# Nanobody edits against a MazF family protein

An aspartate on a helix near the target's C-terminus stood out in this binding site, a charged hydrogen-bond acceptor flanked by leucines. The target was a MazF family transcriptional regulator from a marine sediment metagenome, and the sequence may be just one domain of it. The binder was a 126-residue nanobody. None of these binders was made or tested, so all structures and binding effects are predictions.

Target sequence: MELRRGHIISINKKEWQHSKSKPYRPALVVIEGKGEYTIAAPITHVKKRNKYCIEIHSPDDLVEGSLKYKVSYIKVNDTQPISNKSIRKIIGRINQEKIKEVLTILDEILEKKLIK

Starting nanobody: DVQLVESGGGLVQAGGSLRLSCAASGFTFDDYVMYWGRQAPGKGREWVSGISMTGLYAAYASSVKGRFTISRDNAKNTLYLQMNNLKPEDTALYYCVKQNGPLQPLVRRLSDDDYWGQGTQVTVSS

Backbone model:
């Protein structure tokens, strides 16, 4: 699977790995990984009033694929390495304007040292 | 393979200017915060400046603030350092530095685990 910045991926949420039915969550690839890890931001349907969360509309902000909810939120302040083994599949790709918006917010987060 | 090739150093009189360049290859340049570091004779390595992935934010050591300007051209995979009003204290080997992992802050201590170029010598005479 070749991951690129802007892909929306389905990942296995770690706290649910104990069951036969494993819930999968969407995430945005922010920095394509080499080897075992990819840098991704979680996507949630729960509205956030945080300037580091970016609203995305399915399908309007996607160049391919879809999300379950018409409106979702990219939690850019929670961008983190994830194991490539946790990635199930690519489910979509955001457009270039949304990619630019994400990177601008990430730059601000890094300038303010807000990444854990 | 990560490669960082610095150029633009030389001998210059105090008050003069130099523009350093760093050609980067072997990685996705715009995924990383980039840095300039330097090492003066008989001293340790010193962080000089850092620049965010998009180039929107920059930070400087207090000793060079107002005189040096970091910039990047992501289309050309090139990092720059414009150095103005140079002082003899700026004499050092200047290094282009790529962070070892992603998501590093603009201001941090640079380490041997980062990727360093070969360096370009800047010598400022009085």

Residues are numbered sequentially along each chain, without an antibody numbering scheme. In the starting model, the binder's CDR2 gathered around that aspartate, Asp107, with hydrogen bonds from Ser52, Met53 and Thr54. In CDR1, Asp31 formed a salt bridge with target Arg5, while Pro102 and Leu103 of CDR3 rested on target Ile39. Each mutant was made from the best design so far and compared with it.

## 1. F27I+S52I

This mutant was predicted to bind far more weakly, and it yielded no reliable pose. Binder Phe27, in CDR1, had made no lasting contact with the target, whereas Ser52 in CDR2 had hydrogen-bonded to target Asp107. Isoleucine has no hydroxyl and would put a branched hydrocarbon beside the carboxylate. That is a plausible cause, although F27I may also have disturbed the fold of CDR1. The starting design was kept.

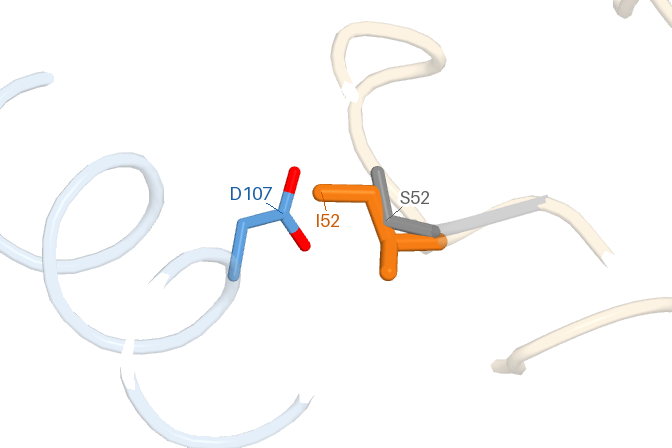
S52I laid onto the earlier design's pose beside target Asp107, with the old side chain gray, the new one orange and target residues blue. Throughout, dashed lines are the polar contacts of just the one model drawn; the text goes by what most predictions agree on, which may be fewer bonds.

## 2. Y57L+L103P

Together, Y57L and L103P were predicted to be severely damaging. The binder's Tyr57, in CDR2, had lain along target Asp107, Glu108 and Glu111, and its Leu103, in CDR3, had packed against target Ile39, Thr79, Leu106 and Ile115. Leucine offers less surface than tyrosine, while proline shortens a side chain's reach and constrains the backbone. Either could explain why no dependable complex emerged, and both edits were dropped.

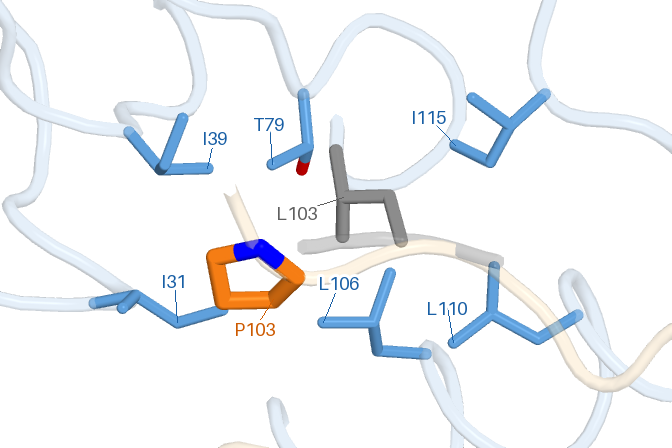
L103P laid onto the earlier design's pose, among target Ile31, Ile39, Thr79, Leu106, Leu110 and Ile115.

## 3. L106M+V107L

With these CDR3 edits, the nanobody was predicted to bind more tightly. Binder Leu106 had only grazed target Glu111, and methionine grazed both Glu111 and Leu114. Binder Val107 had brushed target Lys113, while its replacement had no steady partner. Such faint contacts did not explain the gain, nor could it be assigned to one edit. This mutant became the best design so far.

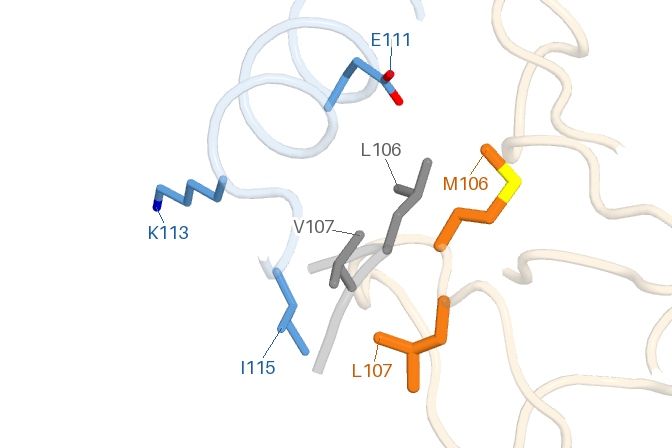
L106M and V107L with target Glu111, Lys113 and Ile115.

## 4. M53R+Y57D

The prediction for M53R+Y57D was strongly deleterious, with no trustworthy pose. In CDR2, Met53 had packed against target Leu106 and Asp107 and hydrogen-bonded to Asp107 through its backbone. Arginine would bring a charge to that partly hydrophobic spot. Aspartate at binder position 57 would remove the ring and face the target's acidic Asp107, Glu108 and Glu111, making repulsion likely. Neither edit was retained.

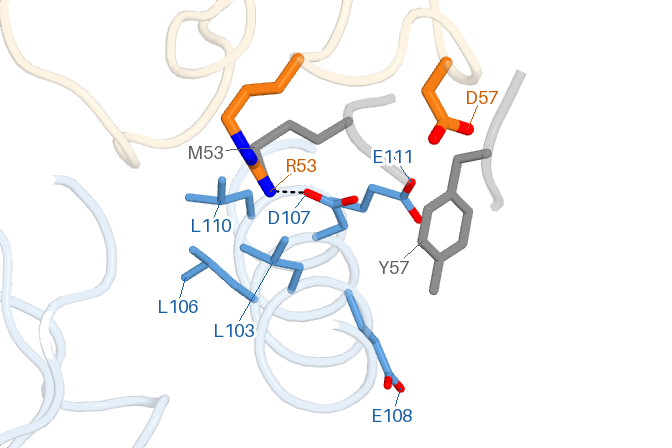
M53R and Y57D near target Leu103, Leu106, Asp107, Glu108, Leu110 and Glu111.

## 5. Q104E

Q104E alone was predicted to weaken binding. Binder Gln104, in CDR3, had made only glancing contact with target Leu110, and glutamate did the same, so the contacts offered no explanation. A negative charge may have been unwelcome near a leucine on an acid-rich helix. Glutamine stayed.

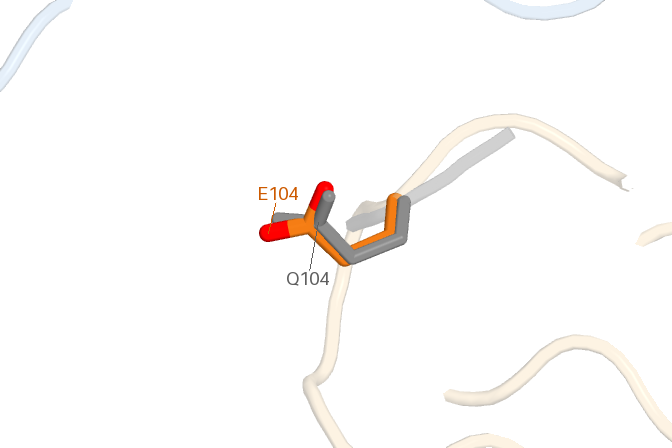
Q104E, with no target residue close enough to be drawn.

## 6. S52Y+Q104N

Binding was predicted to be much weaker for S52Y+Q104N, and the model could not place the nanobody with confidence. Binder Ser52 had donated a hydrogen bond to target Asp107, while Gln104 had merely skimmed target Leu110. Tyrosine has a hydroxyl too, but holds it much farther from the backbone. Along with the isoleucine result, this suggested that position 52 needed a small polar side chain, though neither replacement was tried alone. The pair was discarded.

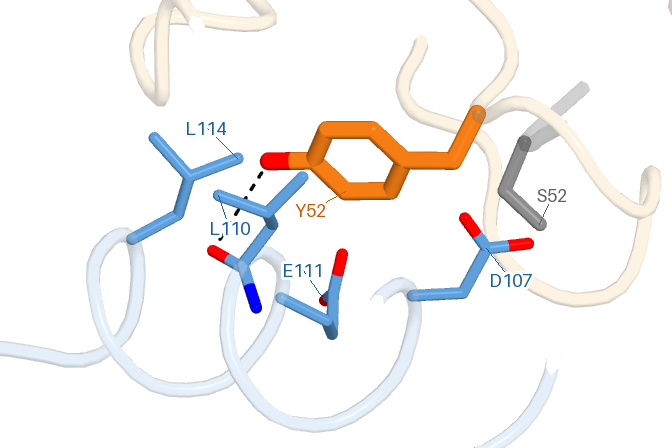
S52Y beside target Asp107, Leu110, Glu111 and Leu114.

## 7. D31P+T54Y

These edits were predicted to be highly damaging. Binder Asp31, in CDR1, had paired with target Arg5 and packed against Ile31. Binder Thr54, in CDR2, had touched target Leu103 and hydrogen-bonded to Asp107 through both side chain and backbone. Proline could not keep the salt bridge, and tyrosine may have been too bulky for the turn around Asp107. No convincing pose remained to tell these explanations apart, and the best design so far was unchanged.

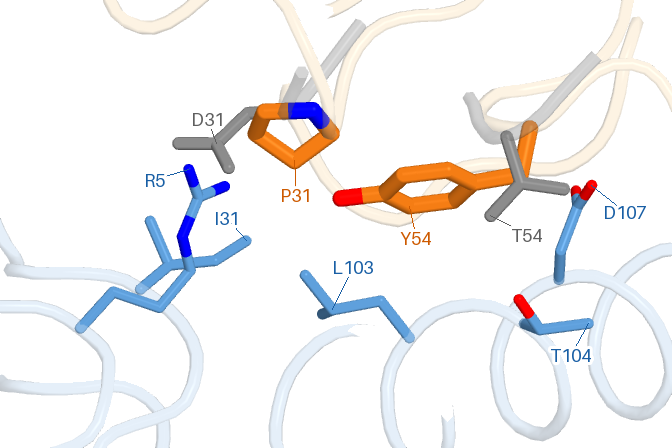
T54Y and D31P with target Arg5, Ile31, Leu103, Thr104 and Asp107.

## 8. M53L+A59Q

This pair of CDR2 edits was predicted to be beneficial. Binder Leu53 kept the backbone hydrogen bond and packing that methionine had made with target Asp107, but lost the packing against target Leu106. Neither alanine nor glutamine at binder position 59 touched the target consistently. The contacts left the improvement unexplained, though leucine, unlike the earlier arginine, preserved the hydrophobic character of position 53. Both edits were carried forward.

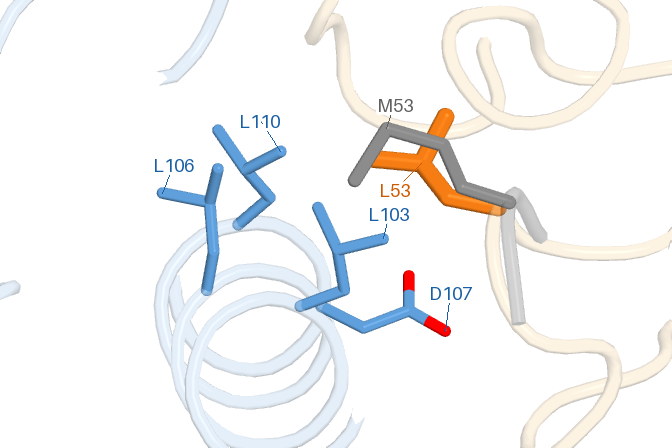
M53L near target Leu103, Leu106, Asp107 and Leu110.

## 9. D30L

D30L was predicted to be neutral. In the best design so far, Asp30 of CDR1 had formed a salt bridge with target Arg5. Leucine gave this up and packed against target Leu103 instead, while binder Pro105 gained contact with target Lys113. The new packing may have roughly offset the lost charge pair. With no clear advantage, the edit was not adopted.

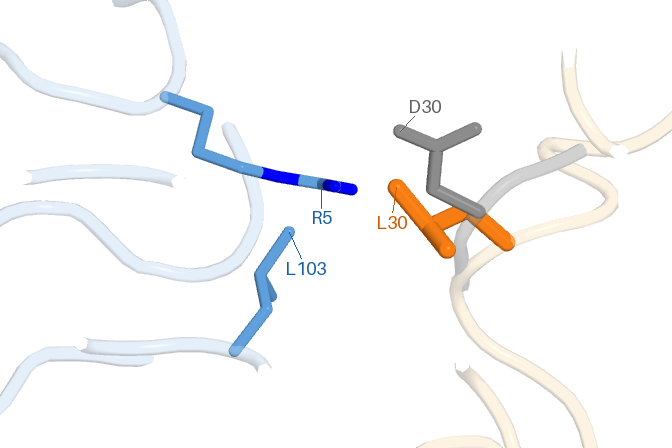
D30L with target Arg5 and Leu103.

## 10. Q99E

The Q99E mutant was predicted to bind more tightly. Position 99, at the start of CDR3, had no steady target contact as either glutamine or glutamate, yet the pose shifted. Binder Val33 now packed against target Leu110 and Leu114, and the framework residue Trp47 reached target Lys116. Binder Leu53 stopped packing against target Asp107, and binder Leu103 left target Leu106.

The effect appeared to be indirect, perhaps a change in how CDR3 sat that let the nanobody cover more of the helix's hydrophobic face. Glu99 was kept.

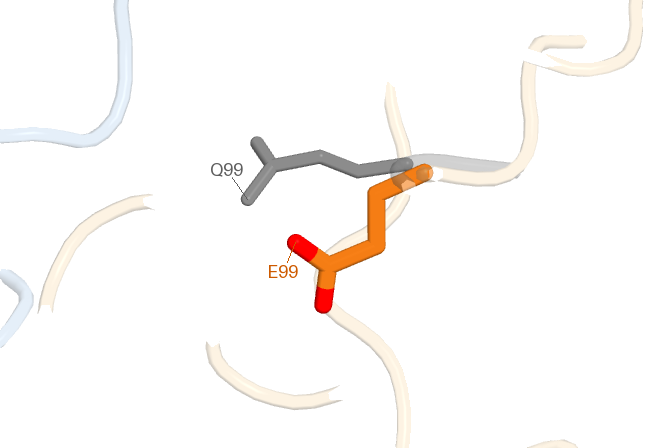
Q99E, with the old binder laid onto the new pose and no target residue close enough to be drawn.

## 11. V33M

A large loss of binding was predicted for V33M. Like valine, methionine at this CDR1 position packed against target Leu110 and Leu114, but the surroundings changed. Binder Leu53 and Pro105 both lost target Leu110, and binder Leu56 stopped packing against Asp107, although binder Leu103 regained target Leu106. The longer side chain probably held neighboring residues off the helix. Valine was retained.

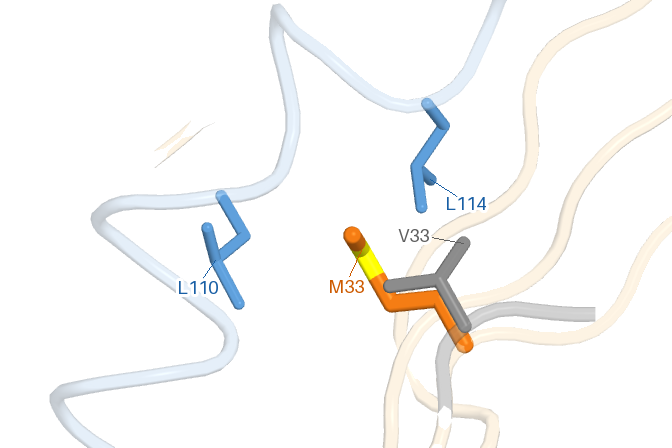
V33M against target Leu110 and Leu114.

## 12. T54V+D114R

In combination, T54V and D114R were predicted to be advantageous. In CDR2, Val54 lost threonine's side-chain hydrogen bond to target Asp107 but kept the backbone bond and the packing against target Leu103 and Asp107. In CDR3, Asp114 had formed a salt bridge with target Lys116, whereas arginine found no steady partner.

Elsewhere, binder Gly55 and Leu56 gained backbone hydrogen bonds to Asp107, and Leu56 packed against target Thr104. Packing was lost between binder Ser52 and target Leu114, binder Leu53 and target Leu106, and binder Pro105 and target Leu110. Valine, close to threonine in shape and much smaller than the tyrosine tried earlier, may have let the turn close around Asp107, but its share could not be separated from that of D114R. The mutant became the best design so far.

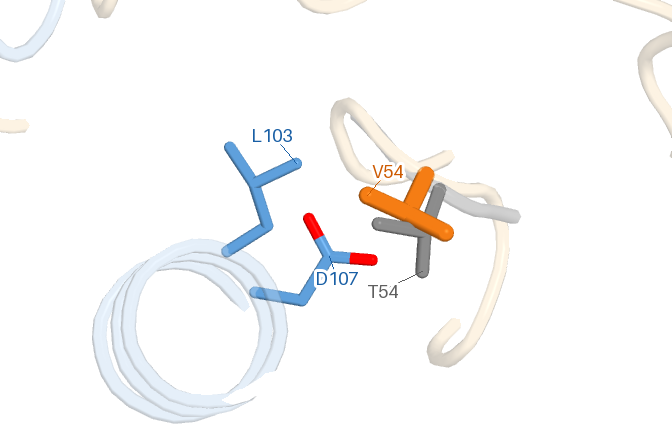
T54V beside target Leu103 and Asp107.

## 13. V33P

Proline at binder position 33 was predicted to be strongly deleterious. The CDR1 valine had packed against target Leu110 and Leu114, and proline held neither. CDR3 loosened as well: Leu103 lost target Thr79, Pro105 lost target Lys113, and Met106 lost target Asn77. Taken with V33M, this suggested a snug site that suited valine's size and backbone geometry. The edit was rejected.

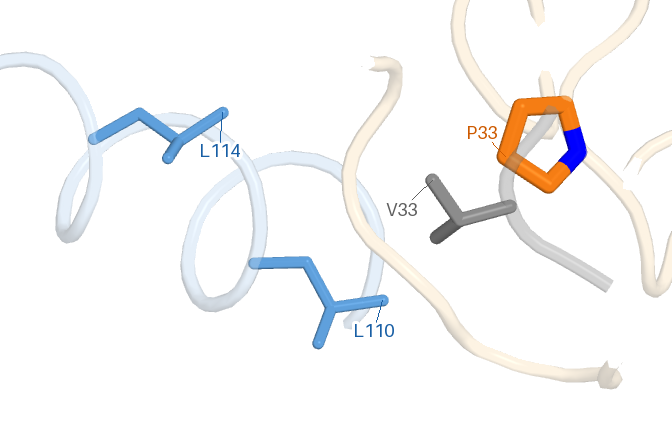
V33P with target Leu110 and Leu114.

## 14. Y35N+G50V

The nanobody carrying Y35N+G50V was predicted to bind more weakly. Tyr35, in CDR1, had lightly touched target Lys113 and Leu114, and asparagine made no lasting contact. In CDR2, Val50 packed against target Leu114, which glycine had only grazed. However, binder Trp47 lost target Ile115, binder Leu103 lost target Thr79, and binder Gln59 lost a hydrogen bond to the backbone of target Glu111. Added bulk at position 50 or the missing ring at 35 may have unseated the end of the helix. Neither edit was kept.

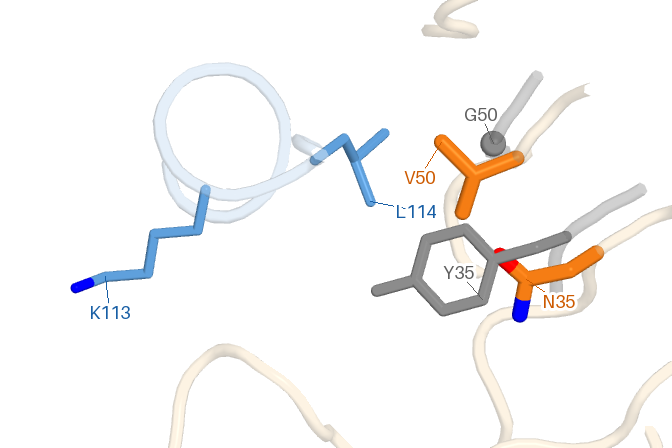
G50V and Y35N near target Lys113 and Leu114.

## 15. D31G+A58D

D31G+A58D was predicted to be damaging. In CDR1, glycine gave up the salt bridge to target Arg5 and only brushed target Ile31, although binder Asp30 took over the pairing with Arg5. In CDR2, aspartate lost the faint contact Ala58 had made with target Leu114. Binder Val33 also lost target Leu110, binder Gln59 its bond to the target Glu111 backbone, and binder Leu103 its contact with target Thr79. The substitute salt bridge apparently could not make up for this wider loosening, which either edit might have caused. Both were dropped.

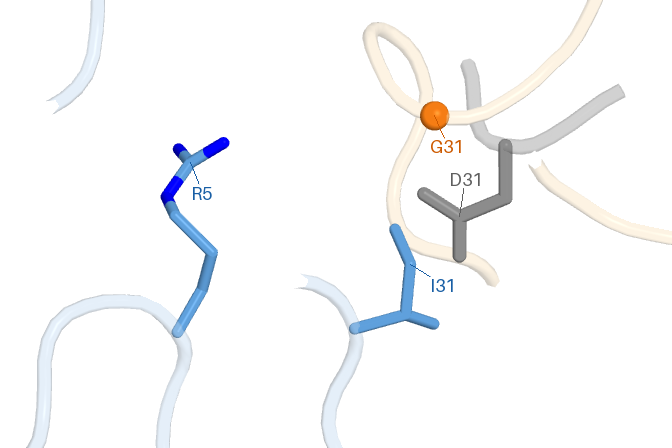
D31G with target Arg5 and Ile31.

## The final design

The best design overall was mutant 12, carrying M53L+T54V+A59Q+Q99E+L106M+V107L+D114R. It was predicted to bind far more tightly than the starting nanobody, and its interface was modelled with confidence.

Final sequence: DVQLVESGGGLVQAGGSLRLSCAASGFTFDDYVMYWGRQAPGKGREWVSGISLVGLYAQYASSVKGRFTISRDNAKNTLYLQMNNLKPEDTALYYCVKENGPLQPMLRRLSDDRYWGQGTQVTVSS

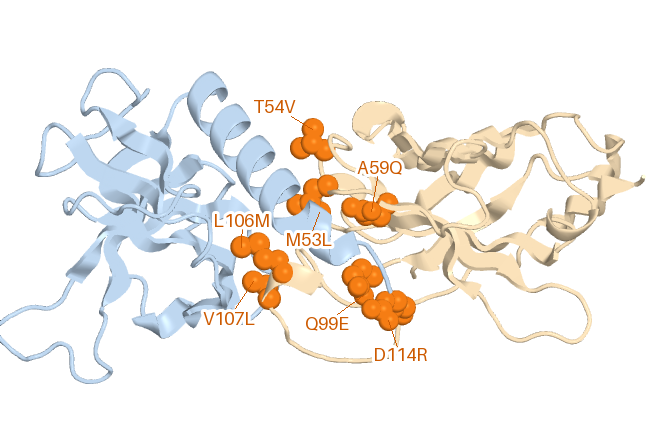
The whole final complex, with the target pale blue, the binder pale orange and side chains that differ from the start as orange spheres.

## What this target wants from a binder

The predictions favored a CDR2 turn wrapped around target Asp107, with hydrogen bonds from a small polar Ser52 and the backbone of binder residues 53 to 56. Moderately sized hydrophobic side chains suited positions 53 and 54, and Tyr57 covered the acidic stretch of the helix. Mutants with bulk at 52 or 54, arginine at 53, or leucine or aspartate at 57 all fared badly, though each carried a second edit.

Against target Leu110 and Leu114, the models favored a compact valine at binder position 33, with Trp47 and Gln59 holding the target's C-terminal end. They also favored hydrophobic CDR3 residues. In the final model, the binder's Pro102 and Leu103 covered target Ile31, its Leu103 and Met106 met target Leu106, and its Leu107 reached target Ile39 and Pro81. At the edge, the best design kept an acidic Asp31 opposite target Arg5, while Asp30 tolerated leucine.

The clearest things to avoid, each tried alone, were methionine or proline at binder position 33 and glutamate at 104. Charge had to be judged position by position, since glutamate at 99 was predicted to strengthen binding without any steady contact with the target.